# A minibinder against a Legionella coiled-coil protein

The target is a coiled-coil protein from Legionella.

Target sequence: MSLNEKYSNPHMVTLDFEIEYLKKKISYCNDQIAEFTNKIIVYRRENDKIQRDFLPYYNKDKQIYHEKIQTCEEILEVNKAQIKHHEIIMNKLEQRLEELKDELNRNQHRHGER

Starting binder: GLKKEVLEAAKEVKELAKKNPKHPSAKEYLEMAEKIEKLAKKANDDDKFDRVMLIIASFNLSAAKEDFEESQ

Modelled complex:
Amino acid sequence: MSLNEKYSNPHMVTLDFEIEYLKKKISYCNDQIAEFTNKIIVYRRENDKIQRDFLPYYNKDKQIYHEKIQTCEEILEVNKAQIKHHEIIMNKLEQRLEELKDELNRNQHRHGER
Amino acid sequence: GLKKEVLEAAKEVKELAKKNPKHPSAKEYLEMAEKIEKLAKKANDDDKFDRVMLIIASFNLSAAKEDFEESQ
Repeated sequence: MSLNEKYSNPHMVTLDFEIEYLKKKISYCNDQIAEFTNKIIVYRRENDKIQRDFLPYYNKDKQIYHEKIQTCEEILEVNKAQIKHHEIIMNKLEQRLEELKDELNRNQHRHGER
Repeated sequence: GLKKEVLEAAKEVKELAKKNPKHPSAKEYLEMAEKIEKLAKKANDDDKFDRVMLIIASFNLSAAKEDFEESQ
């Protein structure tokens, strides 16, 4: 299939565009996962620092200390849920991308493209 | 203060999620913003533990806003 024939075929043009769109969405999801992973590292570091810096100060009232730490842990779990959510989306997009790549490959072989 | 800024950001994310229901993360960002709002309402700006929680909440809300802005 000539280059001119490939780009004159609306089905082939649509598939090329959709593949590039999905690659872009996958890249964005990877960037989001990296950002949230870094935020978890920061959150864990800050939580550890609070435990080290304030544990002696709060020794006489462990209930208050644990309630404040629990609040920090609750917000950390929010971030873990976001990571899991974005991982799920990324897996679905990767699966769709593989399907589109297979379809593009079948269309190219049927037309004898090189 | 930081508490007020977080509460305002959470409201903004909730509004963005409601305006963009077809966004693939809209439901999760709405739930996140609601949880953050509950935590922030109980927070005290002068408490070091609460400030750590509020800073973390602010990062999460900013990331959601950026995601909605990228999809436009």

Every structure here is a computed model of the complex, and every binding outcome is a prediction from such models rather than a measurement.

## Phe59Ser

Phe59, in the binder's third helix, rests against target Lys39. After Phe59Ser, the binder is predicted to bind more tightly, and the substitution is kept.

The serine only grazes target Glu46, while the backbone of binder Glu28 gains a hydrogen bond to target Gln82. A bulky, nonpolar ring may be a poor match for this charged patch.

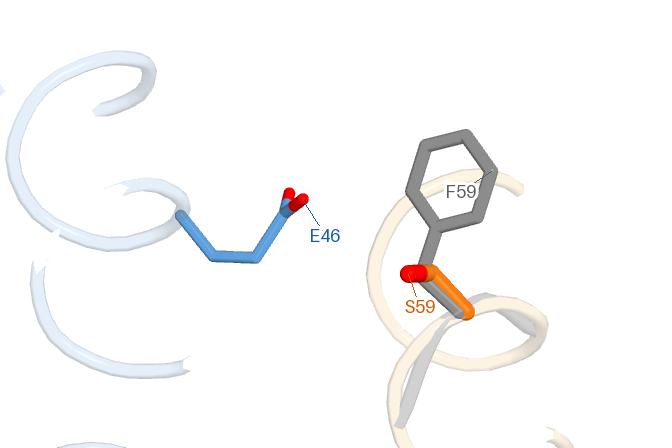
Phe59Ser near target Glu46, with the old binder overlaid on the new pose, the old side chain gray, the new one orange and target residues blue. Each close-up shows one of several predicted models, with close polar atoms joined by dashes; the text follows the consensus of the predictions, so the two can differ.

## Glu28Phe

Glu28, in the binder's second helix, touches target His85 besides making that backbone bond. Against the best design so far, Glu28Phe ranks higher for predicted binding and is carried forward.

The ring lies across target Ala81, Gln82 and His85, although binder Tyr29 loses its hold on target Gln82 and His86. A flat aromatic face probably covers this stretch of helix better than a flexible acid does.

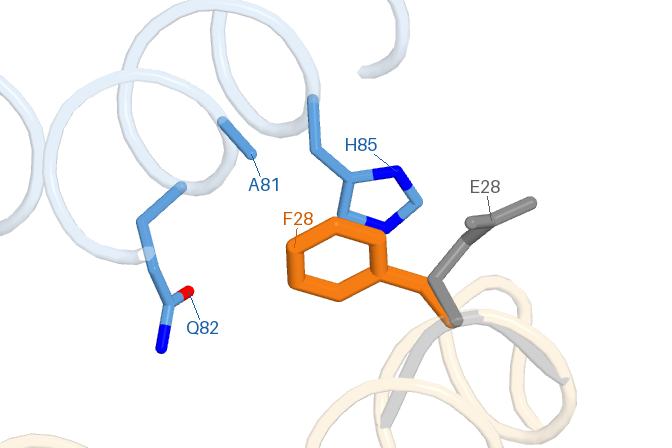
Glu28Phe with target Ala81, Gln82 and His85, the old binder overlaid on the new pose.

## Ala63Gln

Ala63, in the binder's third helix, touches target Phe36. Ala63Gln is predicted to be a roughly neutral change, so alanine stays.

Glutamine keeps that contact and hydrogen-bonds to target Tyr28 and Gln32. The cost of desolvating and ordering the longer side chain may cancel what those bonds supply.

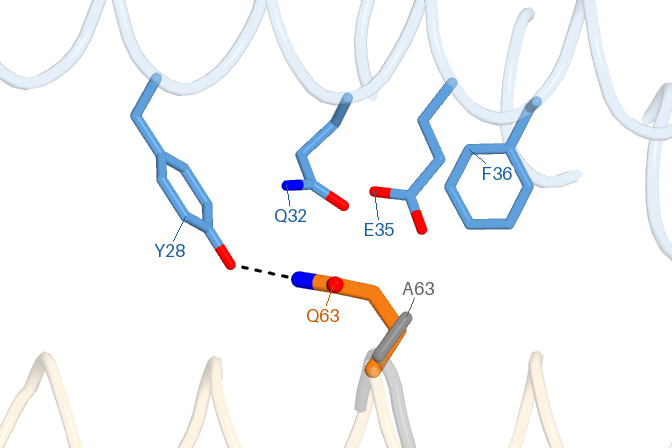
Ala63Gln among target Tyr28, Gln32, Glu35 and Phe36.

## Phe28Trp + Met53Tyr + Ser59Thr

Binder Phe28 covers target Ala81, Gln82 and His85. In the binder's third helix, Met53 meets target Thr71 and Ile75, and Ser59 now hydrogen-bonds to target Lys39. With all three replaced, the modelled interaction suffers greatly, and the mutant is set aside.

Tryptophan loses the Gln82 contact, threonine touches Lys39 without the hydrogen bond, and tyrosine keeps methionine's partners. Each new side chain is larger, so crowding is plausible, but none can be blamed alone.

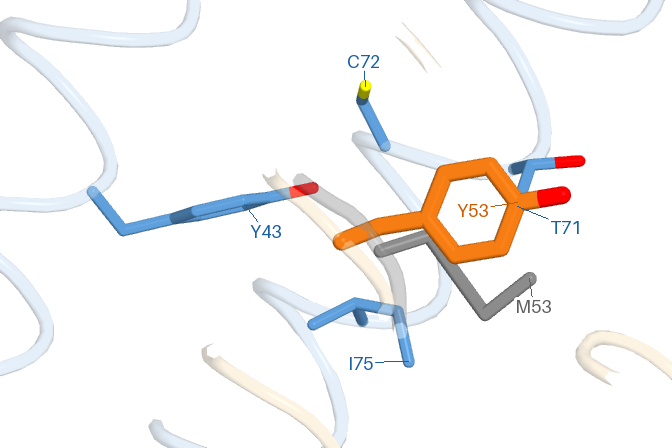
Met53Tyr beside target Tyr43, Thr71, Cys72 and Ile75.

## Lys35Tyr + Ala57Asp + Asn60His

Lys35, in the binder's second helix, leans on target Val78. In the third, Ala57 lies just within reach of target Ile75, while Asn60 touches Val78 and hydrogen-bonds to target Asn79 and Gln82. Carrying these substitutions, the binder is severely impaired in predicted binding, and none is kept.

The mutant cannot be placed reliably on the target, so its contacts are unknown. A charge beside Ile75 or disruption of the asparagine's bonds could contribute.

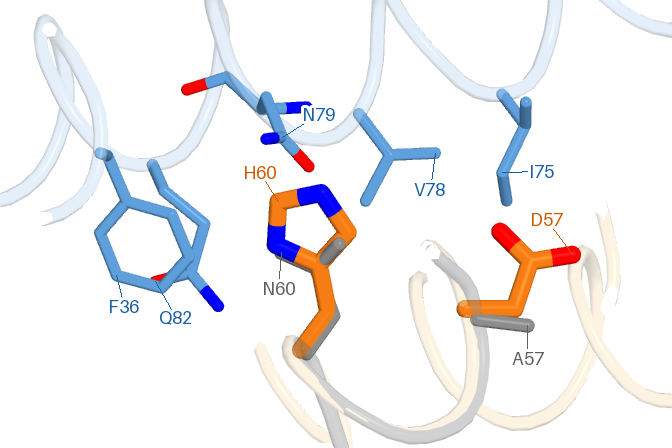
Asn60His and Ala57Asp overlaid on the earlier design's pose, near target Phe36, Ile75, Val78, Asn79 and Gln82.

## Ala63Ile

Binder Ala63 offers target Phe36 a single methyl group. After Ala63Ile, the binder is expected to bind far more loosely, and alanine remains.

The binder shifts: isoleucine meets target Lys39, Val42 and Tyr43, and binder Phe49 loses target Ile50, Gln51 and Lys68. Since the longer glutamine is tolerated, the likely difficulty is branching next to the backbone rather than size alone.

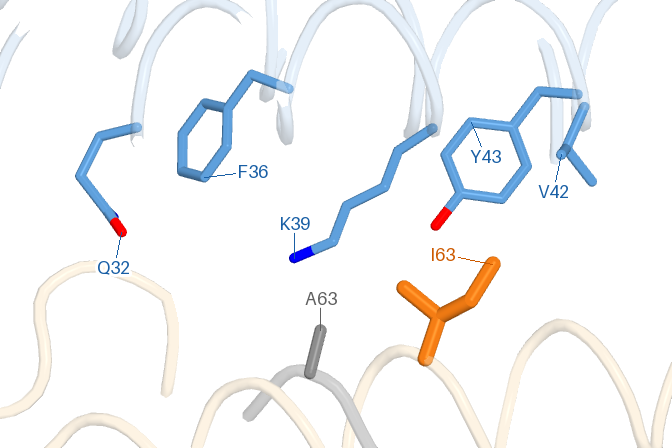
Ala63Ile with target Gln32, Phe36, Lys39, Val42 and Tyr43.

## Phe28Gln

The ring of binder Phe28 spans target Ala81, Gln82 and His85. Compared with the best design so far, Phe28Gln ranks lower for predicted binding and is dropped.

Glutamine reaches Gln82 and His85 but not Ala81. Binder Tyr29 recovers its hydrogen bond to target His86, apparently too little to replace the ring's nonpolar coverage.

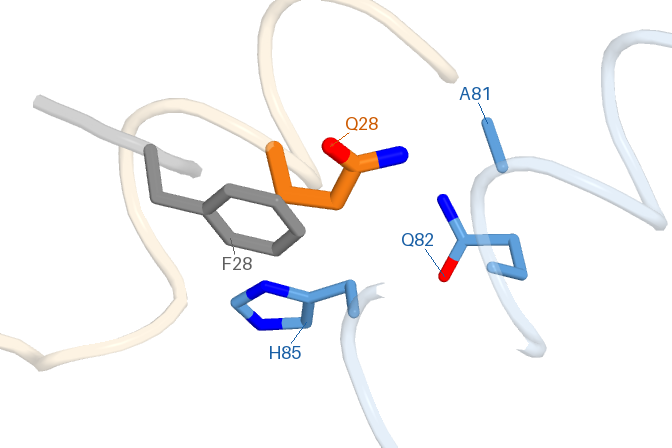
Phe28Gln facing target Ala81, Gln82 and His85.

## Glu70Lys

Glu70, in the binder's terminal loop, has no consistent partner on the target at this stage. The models class Glu70Lys as probably neutral, and glutamate stays.

Lysine merely brushes target Tyr28. The position is presumably too exposed for a charge reversal to matter.

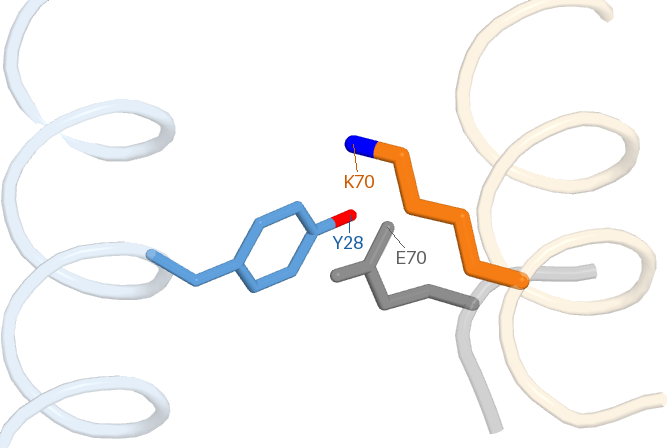
Glu70Lys near target Tyr28.

## Lys35Gln + Met53Lys + Ser59Ile

Binder Lys35 contacts target Val78, Met53 contacts target Thr71 and Ile75, and Ser59 bonds to target Lys39. The predicted interaction with this mutant suffers heavily, and the best design so far stands.

No dependable arrangement of the complex emerges, so contacts cannot explain the result. Chemically, Met53Lys brings charge to a largely nonpolar site and Ser59Ile removes a hydrogen-bonding hydroxyl, and either might contribute.

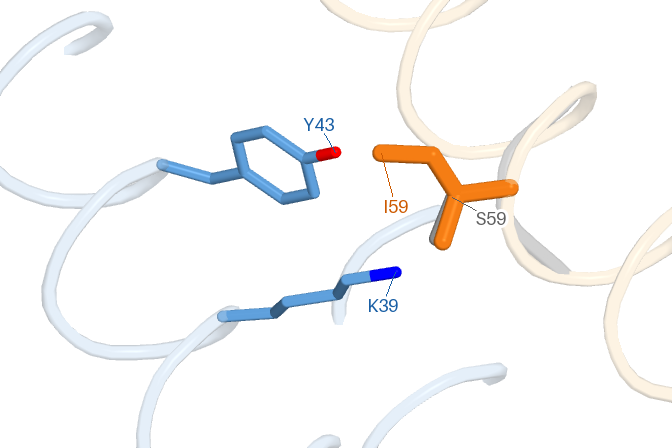
Ser59Ile overlaid on the earlier design's pose, beside target Lys39 and Tyr43.

## Tyr29Gln + Asp47Tyr + Ala63Gln

Tyr29, in the binder's second helix, only skims target Gln82 and His86. Binder Asp47, in a loop, forms a salt bridge with target Lys68, and Ala63 touches target Phe36. Carrying all three substitutions, the binder improves in predicted binding and becomes the best design so far.

Gln29 hydrogen-bonds to target Gln82, while Gln63 bonds to target Gln32 and still meets Phe36. Tyr47 gives up the salt bridge, and binder Ile36 settles against target Ile75 and Val78. Ala63Gln alone is neutral, so the gain presumably needs one or both of its companions.

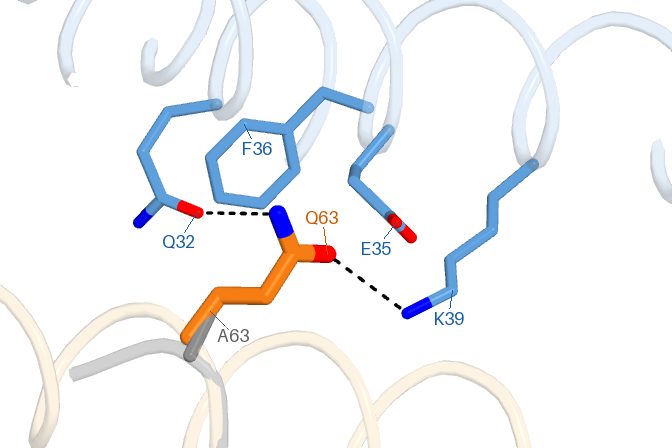
Ala63Gln with target Gln32, Glu35, Phe36 and Lys39.

## Met53Lys + Ala57Ile + Glu70Lys

Binder Met53 lies against target Thr71 and Ile75, Ala57 grazes the same isoleucine, and Glu70 now rests on target Tyr28. After these substitutions, the binder is predicted to bind more loosely, and they are discarded.

Lys53 additionally reaches target Tyr43, Ile57 meets target Ile75, and Lys70 stays on Tyr28. However, binder Ile36, Leu39 and Ile56 all lose Ile75. Added charge or bulk probably disturbs the hydrophobic cluster around it.

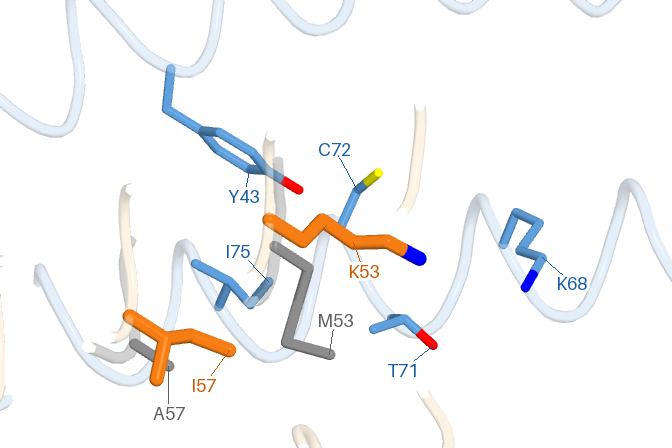
Met53Lys and Ala57Ile among target Tyr43, Lys68, Thr71, Cys72 and Ile75.

## Ser25Asp + Ser59Ile + Gln63Arg

All three binder residues make hydrogen bonds to the target: Ser25, in the second helix, to His85, Ser59 to Lys39, and Gln63 to Gln32. Against the best design so far, the mutant ranks lower for computed binding and is not retained.

Asp25 keeps its bond but fits less closely against His85, and Ile59 touches Lys39 without bonding. Arg63 keeps glutamine's partners and adds target Glu35. The losses may outweigh that addition, though the effects cannot be separated.

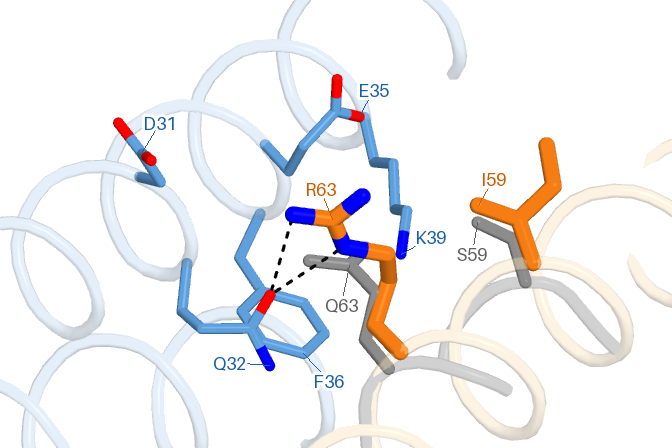
Gln63Arg and Ser59Ile with target Asp31, Gln32, Glu35, Phe36 and Lys39.

## Glu70Lys in the new background

Unlike in the earlier single mutant, binder Glu70 starts out in contact with target Tyr28. Glu70Lys is again predicted to be about neutral and is not adopted.

Lysine keeps the contact, which may rely on the methylene groups that both side chains share. This suggests that the loss with Met53Lys + Ala57Ile + Glu70Lys arises at binder position 53, 57 or both.

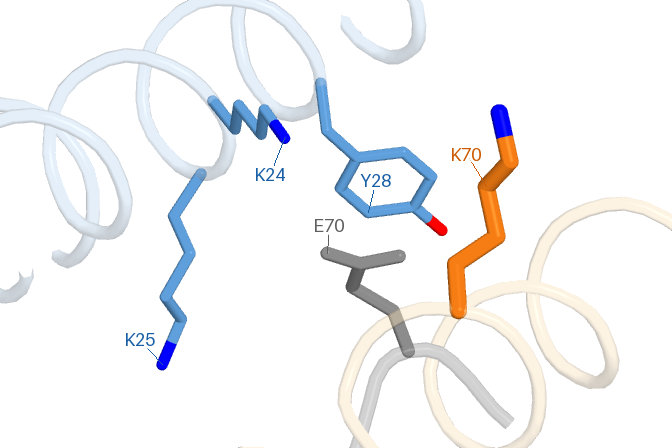
Glu70Lys beside target Lys24, Lys25 and Tyr28.

## Asn60Pro + Gln63Phe + Gln72Asn

Binder Asn60 hydrogen-bonds to target Asn79 and Gln82, and Gln63 to target Gln32. The binder's last residue, Gln72, hardly reaches target Tyr21 and Lys25. With these replaced, the modelled interaction suffers badly, and the mutant is dropped.

Pro60 and Phe63 both touch target Phe36, but the hydrogen bonds are gone, while Asn72 stays peripheral. Proline, lacking a backbone amide hydrogen, may also distort the third helix.

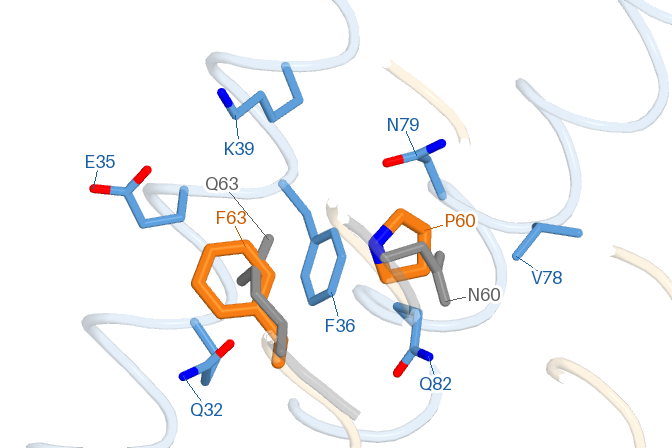
Gln63Phe and Asn60Pro amid target residues including Gln32, Phe36, Asn79 and Gln82.

## Phe28Leu

Binder Phe28 still lies over target Ala81, Gln82 and His85. Carrying Phe28Leu, the binder is impaired in predicted binding, so phenylalanine stays.

Like glutamine, leucine keeps Gln82 and His85 but misses Ala81. Hydrophobicity alone thus seems insufficient, and the ring's reach and flatness probably matter.

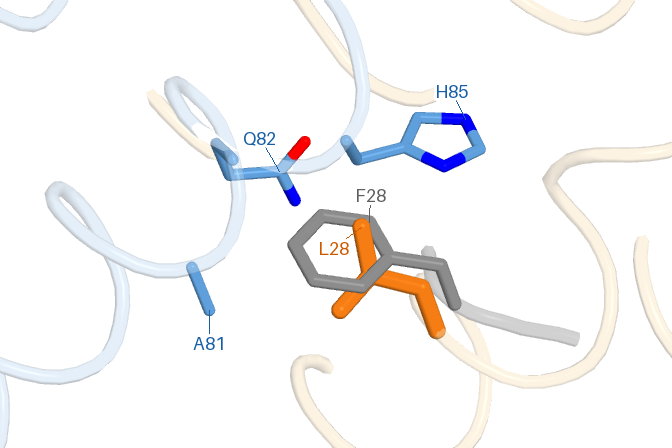
Phe28Leu facing target Ala81, Gln82 and His85.

## Glu70His

Binder Glu70 sits against the ring of target Tyr28. After Glu70His, the binder is expected to bind much as before, and glutamate is retained.

Histidine makes the same contact. Acidic, basic and aromatic side chains all fare alike, suggesting that this edge of the interface discriminates little.

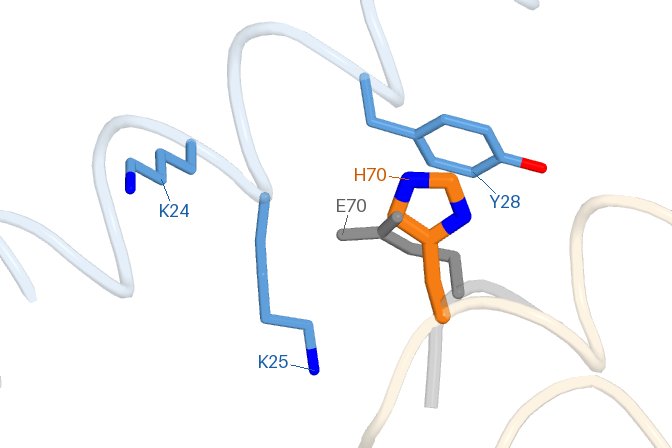
Glu70His beside target Lys24, Lys25 and Tyr28.

## Phe49Trp

Phe49, early in the binder's third helix, nestles among target Ile50, Lys68, Ile69 and Cys72. Phe49Trp ranks about level with the best design so far for predicted binding and is not carried forward.

The indole hydrogen-bonds to target Asn47 and adds target Gln51, Phe54 and Tyr65. It loses Ile69, however, and binder Asp50 fits less closely against Lys68. The site seems to accommodate a larger ring, with gains and losses balancing.

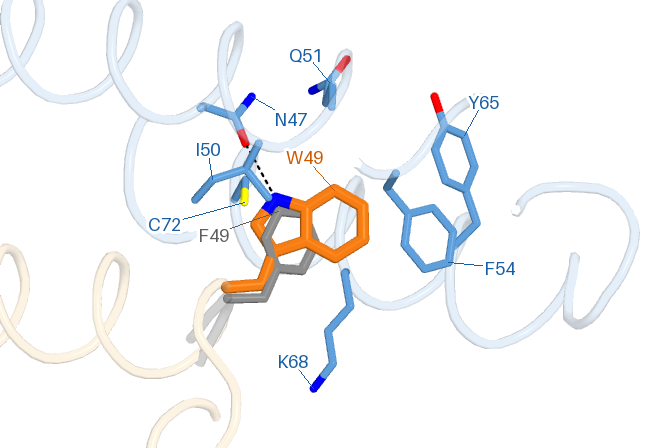
Phe49Trp among target Asn47, Ile50, Gln51, Phe54, Tyr65, Lys68 and Cys72.

## Phe28Ile + Ser59Asp + Gln63Val

Binder Phe28 covers target Ala81, Gln82 and His85, while Ser59 and Gln63 bond to target Lys39 and Gln32, respectively. The models mark this mutant as probably a much weaker binder, and it is set aside.

Asp59 forms a salt bridge with Lys39, but Ile28 retains only Ala81, and Val63 no longer bonds to Gln32. Valine branches next to the backbone, recalling Ala63Ile, although no single cause is isolated.

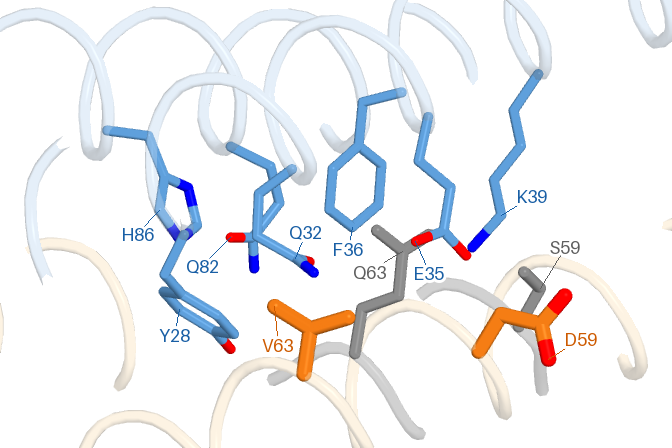
Gln63Val and Ser59Asp with target residues including Gln32, Glu35, Phe36 and Lys39.

## Asp67Thr

Asp67, late in the binder's third helix, hydrogen-bonds to target Tyr28 and His86. With Asp67Thr the predicted interaction suffers, and aspartate stays.

Only a backbone hydrogen bond with Tyr28 survives. The carboxylate probably links two separate stretches of the target in a way that threonine's hydroxyl cannot.

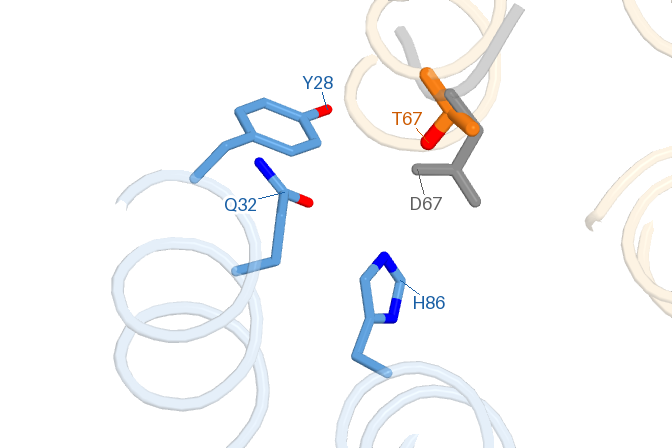
Asp67Thr near target Tyr28, Gln32 and His86.

## The resulting design

The best design overall carries Glu28Phe + Tyr29Gln + Asp47Tyr + Phe59Ser + Ala63Gln. It ranks far above the starting binder in predicted binding, and its interface is modelled with confidence.

Final sequence: GLKKEVLEAAKEVKELAKKNPKHPSAKFQLEMAEKIEKLAKKANDDYKFDRVMLIIASSNLSQAKEDFEESQ

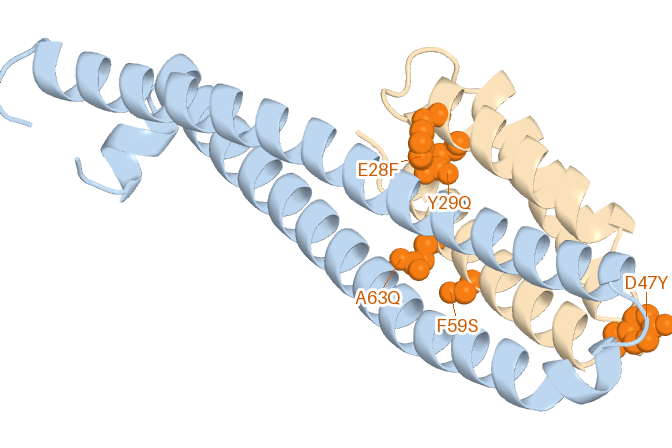
The whole final complex, with the target pale blue, the binder pale orange and side chains that differ from the start as orange spheres.

## What this target wants from a binder

The predictions favor phenylalanine at binder position 28, spanning target Ala81, Gln82 and His85, over glutamate, glutamine or leucine. At position 59, beside target Lys39, they favor a small, polar serine over phenylalanine.

The favored models surround target Ile75 and Val78 with nonpolar binder residues: Met32, Ile36, Leu39, Met53 and Ile56. Binder position 49 accepts either phenylalanine or tryptophan against target Ile50.

Polar side chains complete the interface. Binder Asp67, linking target Tyr28 and His86, has the support of a single substitution. The evidence for binder Ser25, Gln29 and Asn60, which bond along the target helix from Asn79 to His85, comes only from contacts and combined mutants. Binder position 63 accepts alanine or glutamine, and position 70 tolerates every residue tried.

The predictions argue against isoleucine at binder position 63 and, less directly, against charge or extra bulk around target Ile75 and histidine or proline at binder position 60. They do not consistently reward an added hydrogen bond or salt bridge, so a new contact is best judged alongside what it displaces.